# Side-chain replacements in a minibinder against Aspergillus nor1

This site on norsolorinic acid ketoreductase nor1, from Aspergillus, posed a mixed chemical problem. Greasy side chains lay close to acidic ones, mostly on loops, so a binder had to cover hydrophobic surface while accommodating charges that prefer water.

Target sequence: MTSTVYLITGASRGIGYGLARILVSRPNCTVIAAVRDPSAAAAHTLLALPAGDGSRLILVKIDAQSDTDAHEAVRHLQEAENIHHLDVVVANAGYYDDDYRLEDVPLSKVQRHLDVNTVGILRLFQAVFKPLDKSSQQQQQQPKFVTISSFMGSIAGLDEEYFPGGGYGASKAAANWITRKIHVENPGFVSFMIHPGFVKTAMGNAAARSIGLDSAFSEVDECADGIVKLIDGATRESVGGRFVTVKGQEMAF

Starting binder: MTDEEKRRRAEEIRERARARGELPALRIAAMMMGVQFDDNGEPIDDDAEELFLDAYELFLEAKR

This is the structural model for those sequences.
């Protein structure tokens, strides 16, 4: 019985870690946890996750800003692990450090948000395209390319209350555009964008502090469970090319 | 709760938050949960209203 193969970026903490934990606990799942530094303590924590029957976790190095890491990770999977297809890719790696108004934001911060949150998604997609395409030719279900986006990337939502971080927002709007374009270009895949909610991660709690709260709202495990349920049920008809909450509610771009 | 009871409760919450100067932060936090609002500042449908009520309870907890 063949294993379902997942690749998750940003897997060392937060939502990505929660996803890796849930997925590897399932039977017959191979979870490729992509992290910036596989030698770090967080990588050891990932390797210690309880695995379900016939399941395993594989660490790889992917820095979203590296032009080569994702390609080298895919090559390693093929050559050292004999893994030639991917069924689900979750582009979760992200960067948020922008509490500025647009007239004040350092342009180097804007560039870094675009580099990680937008170009980084495309770097990943280019490396995983062939393994995803192989899955579409060999598997019963269409492979999935899923991005973790943000409500801040909604253009339709921009007339609401003051909220700094326009560089971050712009990077997520571009990520949404790219993810929808991937879906349109590839009728053999299901590609969609998830707003994870207001999650108690470093990123979510930083956003909470910017509006006077001590913490975000949702637990990481609750969010990760919602994302896994969405992925399990995803079809081109249900969520393909769409921007959704973890509960599957469609959001305006 | 019935849909009408939920709508009335959501209106009461918004008016209370406005009186306390908390409405901007509450609305942003609700948007972060995924609540979308119409041009009048009201949740766009019954699902958005229910999510808004949930967001309010969490907002109260996070203020502490």
């Amino acid at each position: 019985m063949t294993s379902t193969v997942y690749l998750i970026t940003g897997a060392s903490r937060g939502i990505g870690y929660g996803l890796a934990r849930i997925l590897v606990s399932r039977p017959n799942c191979t979870v490729i946890a992509a992290v910036r530094d596989p030698s770090a303590a967080a990588a050891h924590t990932l390797l210690a996750l309880p695995a379900g029957d016939g399941s395993r976790l594989i660490l790889v190095k992917i820095d979203a800003q590296s032009d080569t890491d994702a390609h080298e990770a895919v090559r390693h999977l093929q050559e050292a692990e004999n893994i030639h297809h991917l069924d689900v890719v979750v582009a979760n790696a992200g960067y948020y450090d922008d509490d500025y108004r647009l007239e004040d934001v350092p342009l180097s911060k804007v560039q870094r948000h675009l580099d990680v949150n937008t170009v980084g998604i495309l770097r990943l997609f280019q490396a995983v395209f062939k393994p995803l395409d192989k899955s579409s030719q060999q598997q019963q279900q269409q492979p999935k390319f899923v991005t973790i986006s943000s409500f801040m990337g909604s253009i339709a939502g921009l007339d609401e209350e003051y909220f700094p971080g326009g560089g971050y927002g712009a990077s997520k709007a571009a990520a949404n555009w790219i993810t929808r374009k991937i879906h349109v270009e590839n009728p053999g895949f299901v590609s969609f964008m998830i707003h994870p909610g207001f999650v108690k991660t470093a990123m979510g709690n930083a956003a909470a502090r910017s509006i006077g709260l001590d913490s975000a709202f949702s637990e990481v495990d609750e969010c990760a469970d919602g994302i896994v349920k969405l992925i399990d049920g995803a079809t081109r008809e249900s969520v393909g090319g769409r921007f959704v909450t973890v509960k599957g509610q469609e959001m305006a771009f | 709760m019935t849909d009408e009871e939920k709508r009335r409760r959501a209106e009461e919450i918004r008016e209370r938050a406005r009186a306390r100067g908390e409405l901007p932060a509450l609305r942003i936090a609700a948007m972060m949960m995924g609540v979308q609002f119409d041009d009048n500042g009201e949740p766009i449908d019954d699902d958005a209203e229910e999510l808004f009520l949930d967001a309010y309870e969490l907002f109260l907890e996070a203020k502490r």

Every structure and effect described here was computed, and none has been confirmed by experiment. The binder had 64 residues, so all higher numbers below belong to the target.

## I28→L and A29→I

Given I28→L and A29→I in helix 2, the model expected greatly diminished binding. I28 had rested against target E161 and I211, and A29 against F198 and F217. The mutant could not be placed reliably. Crowding was a plausible cause, but neither replacement could be blamed alone, and both were dropped.

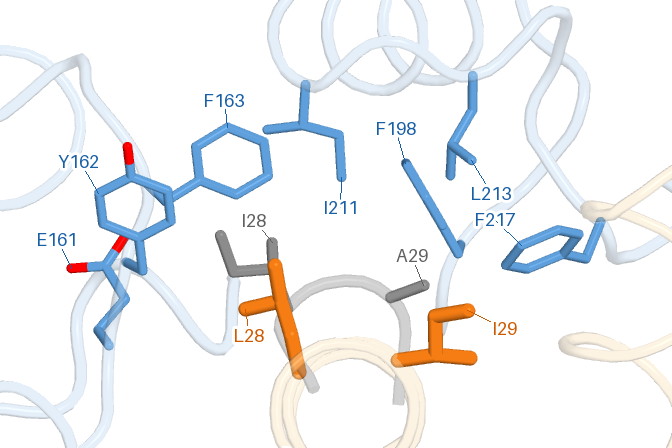
I28→L and A29→I near target E161, F198, I211 and F217, with old side chains gray, new ones orange and target residues blue. Here and below, any dashes link polar atoms that lie close in one sampled model; the description keeps to bonds found in a majority of the models.

## F59→L

F59→L in helix 3 probably left the binder holding the target far less tightly, as modelled. The phenylalanine had lain against target L213, and with leucine no trustworthy arrangement emerged. Since both are hydrophobic, the ring's size or shape may have mattered. F59 stayed.

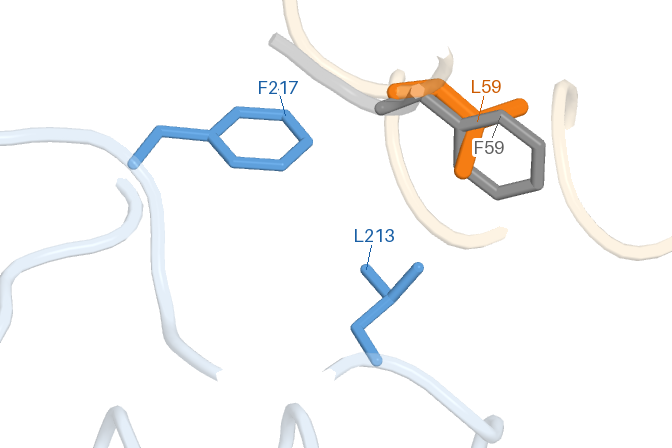
F59→L beside target L213 and F217.

## D47→E

The loop replacement D47→E seemed to matter little for predicted binding. Aspartate had grazed target Q249, whereas glutamate, one carbon longer and equally charged, hydrogen-bonded to it through the binder's backbone. That bond brought no evident benefit, and D47 was retained.

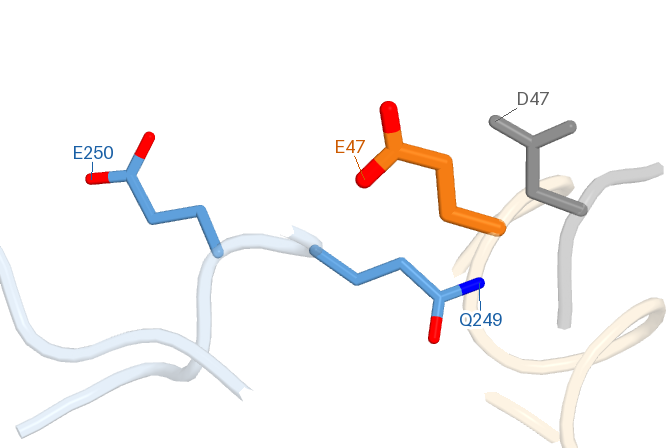
D47→E beside target Q249 and E250.

## G34→L

With G34→L in the loop after helix 2, the model expected much weaker binding. Glycine had only brushed target H195 and M251, and the mutant had no dependable placement. Glycine fits tight spaces and allows unusual backbone angles, either of which this loop may have needed.

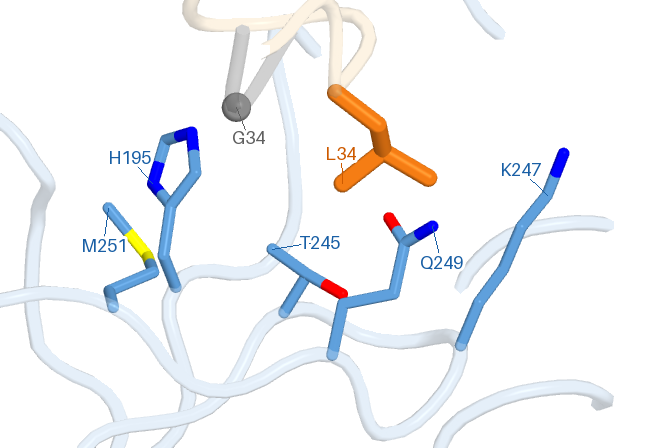
G34→L near target H195, T245 and M251.

## F59→W

In the prediction, F59→W probably left the binder attached about as tightly. Tryptophan preserved the contact with target L213 and also reached F217. Taken with the leucine result, this suggested that an aromatic ring suited the position but a larger one added little, so F59 remained.

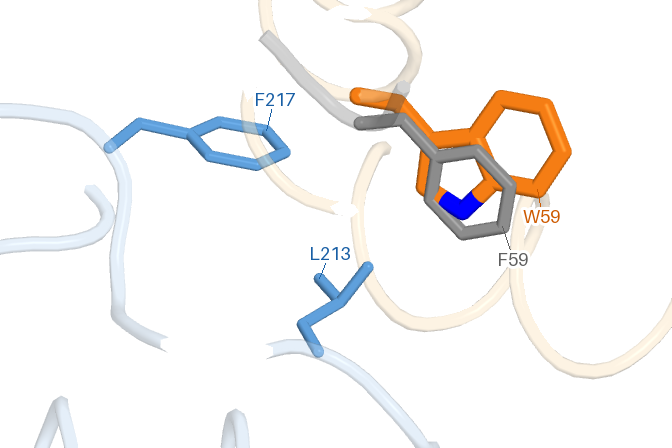
F59→W beside target L213 and F217.

## M32→F and D45→N

Together, M32→F in helix 2 and D45→N in the loop seemed to help predicted binding, giving a new best design so far. Like methionine, F32 sat among target F151, F163, F198 and A207 and made a backbone hydrogen bond to H195. A rigid ring plausibly suited this aromatic pocket, although binder M33 lost contact with F198. N45 lightly touched target E250, M251 and A252, where aspartate had had no stable partner. This mutant could not divide the credit.

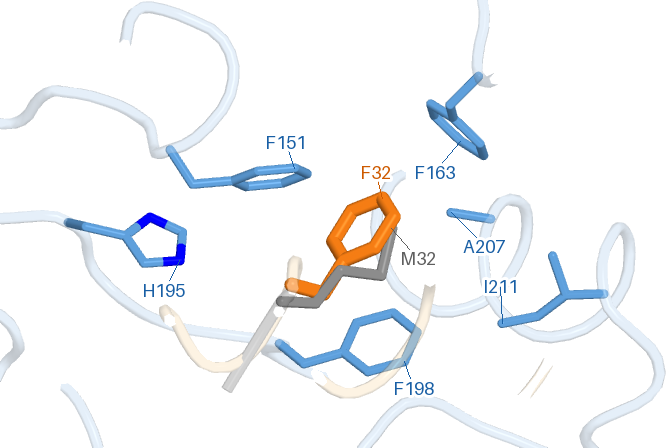
M32→F among target F151, F163, H195, F198 and A207.

## A62→H

Given A62→H in helix 3, the model expected improved binding, and the replacement was carried forward. Histidine kept alanine's contacts with target L213 and F217 and its backbone bond with D214, then added hydrogen bonds to D214 and S215. A ring with polar nitrogens apparently suited this border between greasy and polar surface. Binder R64 also gained hydrogen bonds to the target backbone at R209 and G212.

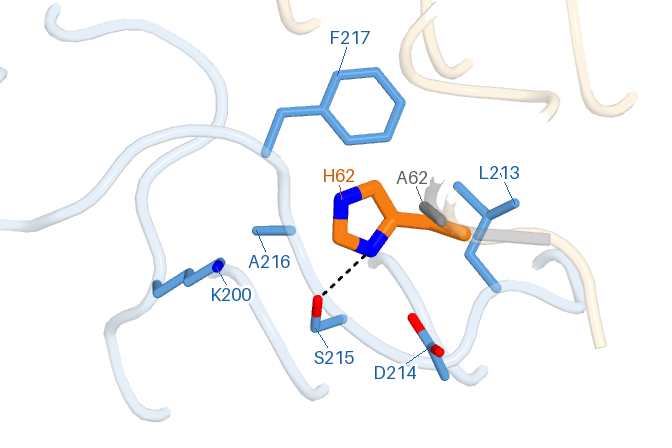
A62→H beside target L213, D214, S215 and F217.

## G34→K

G34→K probably left the modelled binder far more weakly attached than the best design so far. Glycine's faint contacts with target H195 and M251 gave way to an uncertain complex. A flexible, charged side chain had now fared poorly like leucine, pointing to space or backbone geometry.

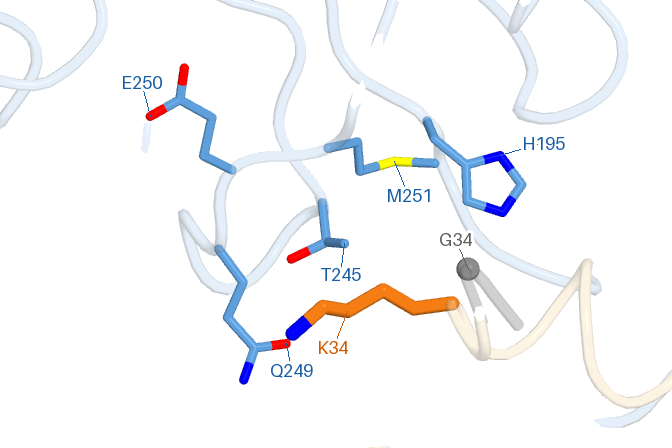
G34→K near target H195, E250 and M251.

## G34→Y, Q36→N and R64→L

The loop replacements G34→Y, Q36→N and R64→L seemed to hurt predicted binding badly, and none was kept. The binder shifted, with Y34 lying against target H195, G197, T245 and K247. The shorter N36 lost glutamine's hydrogen bonds to S154 and the A252 backbone, along with its packing against M251 and A252. L64 stayed against G212, L213 and D214 but lost arginine's bond to R209. Any of the three could have contributed.

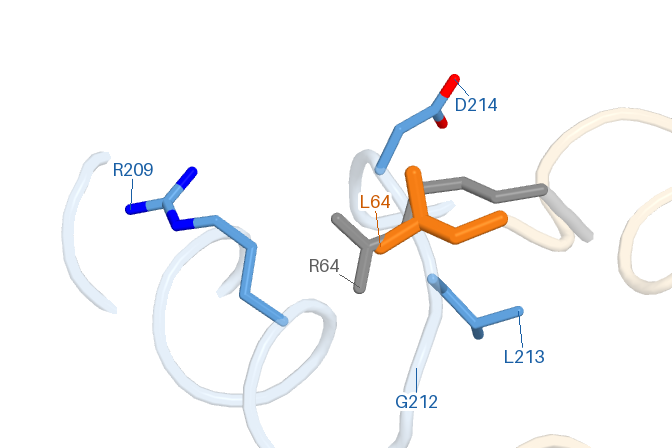
R64→L beside target R209, G212, L213 and D214.

## F37→A, D39→A and D46→P

With F37→A, D39→A and D46→P in the long loop, the model expected stronger binding, and all three joined the best design so far. F37 and D39 had only skimmed target D159 and E160, respectively. Now A37 settled against E160 with a backbone hydrogen bond, A39 met D159, and P46 brushed E250, where D46 had made no lasting contact. Binder R27 switched its salt bridge from D159 to E161. Removing two carboxylates may have eased repulsion from the acidic surface, though the replacements' separate shares were unknown.

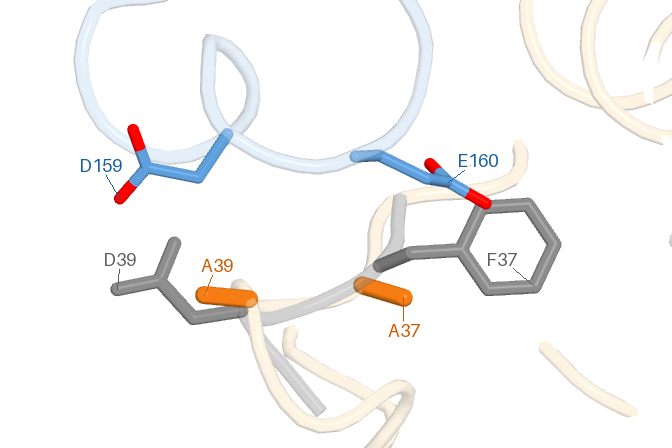
F37→A and D39→A beside target D159 and E160.

## N45→D

Restoring the starting residue with N45→D probably loosened the computed binding greatly, so N45 stayed. Its light contacts with target E250, M251 and A252 vanished, as did the packing of binder A37 against E160 and of D47 and L51 against Q249. Because the two side chains are nearly the same size, repulsion from E250 was a reasonable inference.

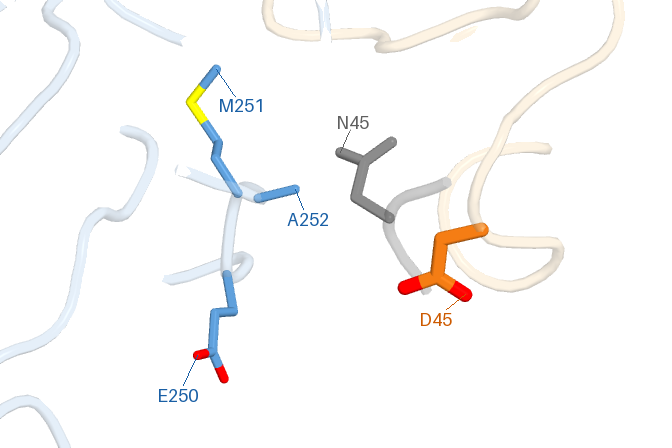
N45→D near target E250, M251 and A252.

## A29→I and A37→I

Given A29→I and A37→I, the model expected sharply diminished binding. I29 still met target F217, but I37 lost both the packing and the backbone bond to E160, while binder R27 and I28 let go of E161. Branched bulk may have displaced the binder from the acidic loop, though the responsible position was unresolved. Both alanines stayed.

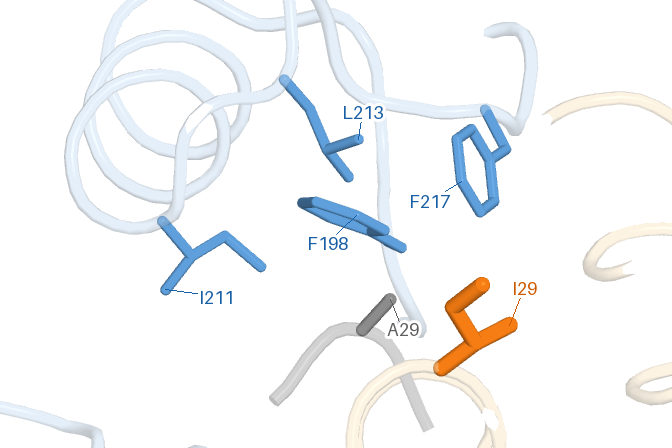
A29→I near target F198, I211, L213 and F217.

## L51→Y and L58→H

L51→Y and L58→H in helix 3 probably left a much weaker complex in the prediction, and both were discarded. Position 51 moved from target Q249 to K247, and H58 lost leucine's contact with F217. Helix 2 gained some contacts, but binder H62 parted from L213 and the long loop lost packing against A156 and E160. The more polar rings may have seated helix 3 less well.

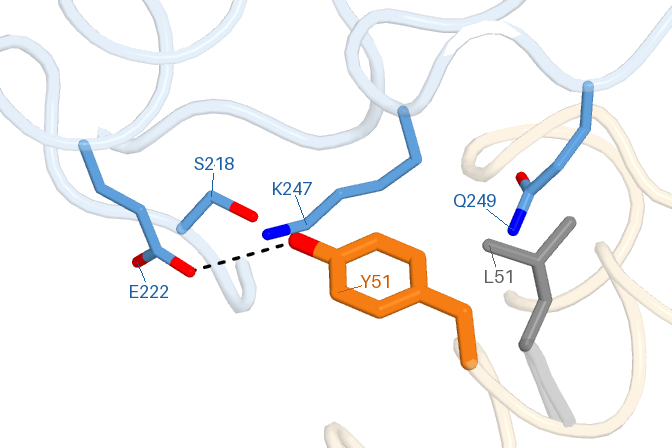
L51→Y near target S218, E222, K247 and Q249, with the old binder laid onto the new pose.

## A37→N and D38→R

The loop pair A37→N and D38→R seemed very harmful to predicted binding and was not kept. N37 retained alanine's packing and backbone bond with target E160, and R38 grazed E160 as aspartate had. The contacts did not explain the loss.

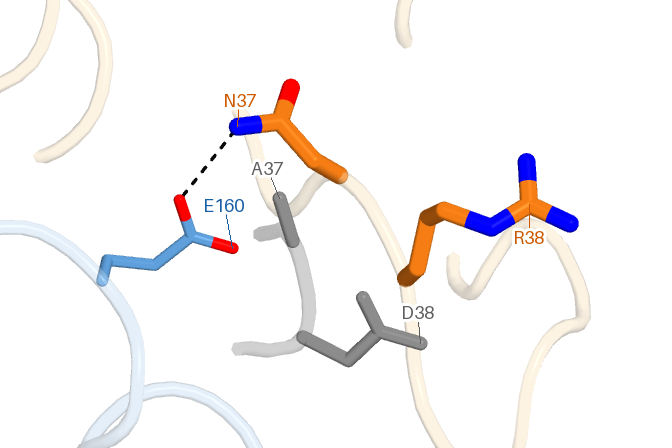
A37→N and D38→R beside target E160.

## F32→T

With F32→T, the model expected far poorer binding than for the best design so far. Threonine kept target F151, F198 and the backbone bond to H195, but no longer reached F163 or A207, and the backbone bond with F198 disappeared. A small polar side chain presumably underfilled the pocket, and threonine is also a poor helix former.

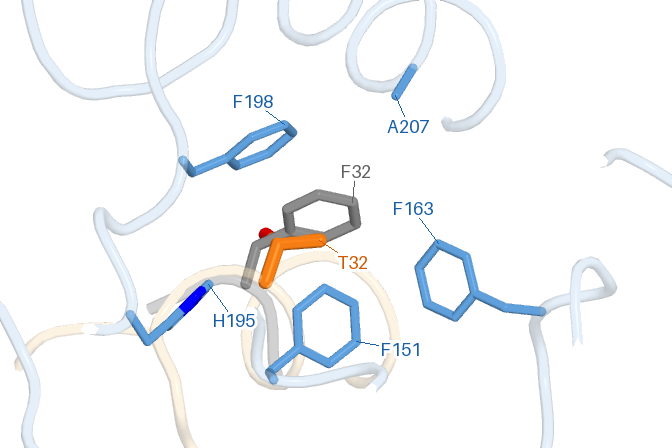
F32→T among target F151, F163, H195, F198 and A207.

## F32→L and H62→G

F32→L with H62→G probably weakened the modelled binder's hold severely, and neither was adopted. Leucine, though hydrophobic, lost target F163 and A207 just as threonine had. G62 gave up F217 and the bonds to D214 and S215, keeping only a faint touch on L213. Either loss could have been costly.

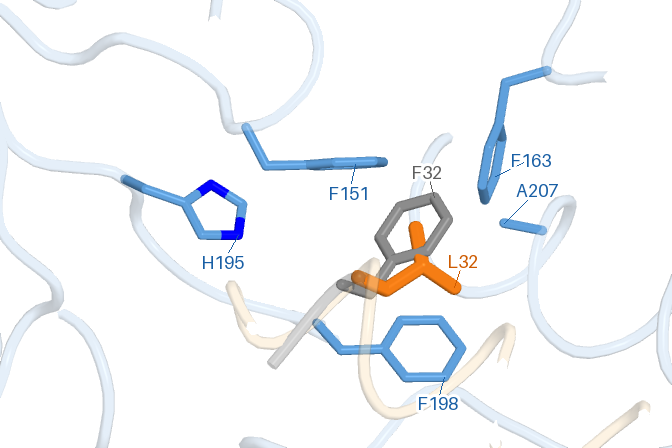
F32→L among target F151, F163, H195, F198 and A207.

## A39→E

A39→E seemed to hurt predicted binding greatly, so A39 stayed. Alanine had nestled against target D159, whereas glutamate hardly reached it, consistent with repulsion between like charges. A new salt bridge from binder D54 to target K247 and a contact from L51 to T245 did not compensate.

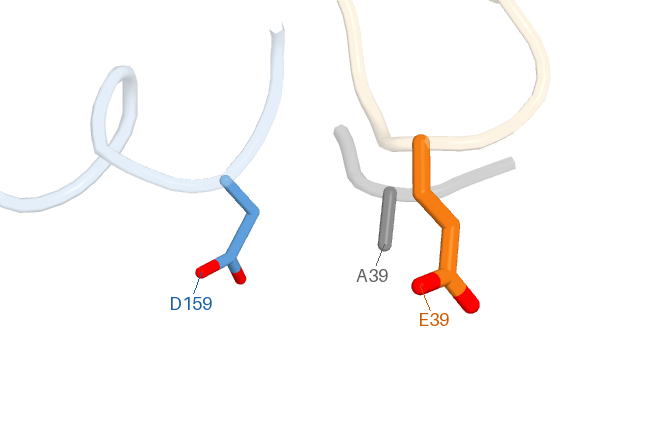
A39→E beside target D159.

## The final design and what the predictions favored

The best design overall carried M32→F, F37→A, D39→A, D45→N, D46→P and A62→H, and was predicted to bind far better than the start.

Final sequence: MTDEEKRRRAEEIRERARARGELPALRIAAMFMGVQADANGEPINPDAEELFLDAYELFLEHKR

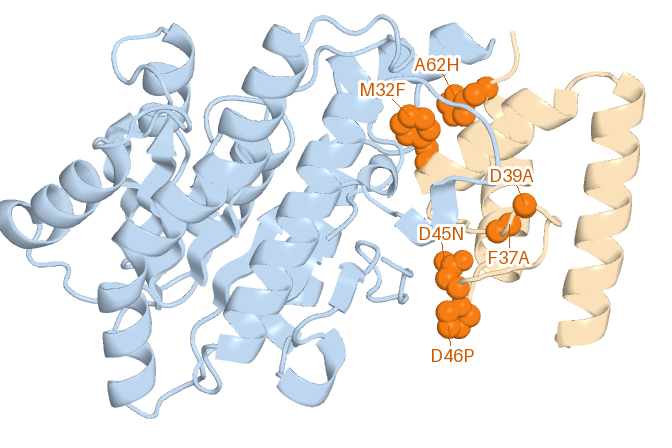
The whole final complex, with the target pale blue, the binder pale orange and side chains that differ from the start as orange spheres.

The predictions favored a hydrophobic core with polar edges. Binder F32 filled the pocket formed by target F151, F163, F198 and A207, while A29, M33, L58 and an aromatic residue at 59 covered F217 and L213. At the edges, H62 and Q36 supplied hydrogen bonds, and R27 paired with target E161.

In the binder's long loop, they favored glycine at 34, alanines at 37 and 39, and neutral asparagine at 45. The clearest things to avoid were a large side chain at 34, negative charge at 39 or 45, a small polar residue at 32, and leucine in place of the ring at 59.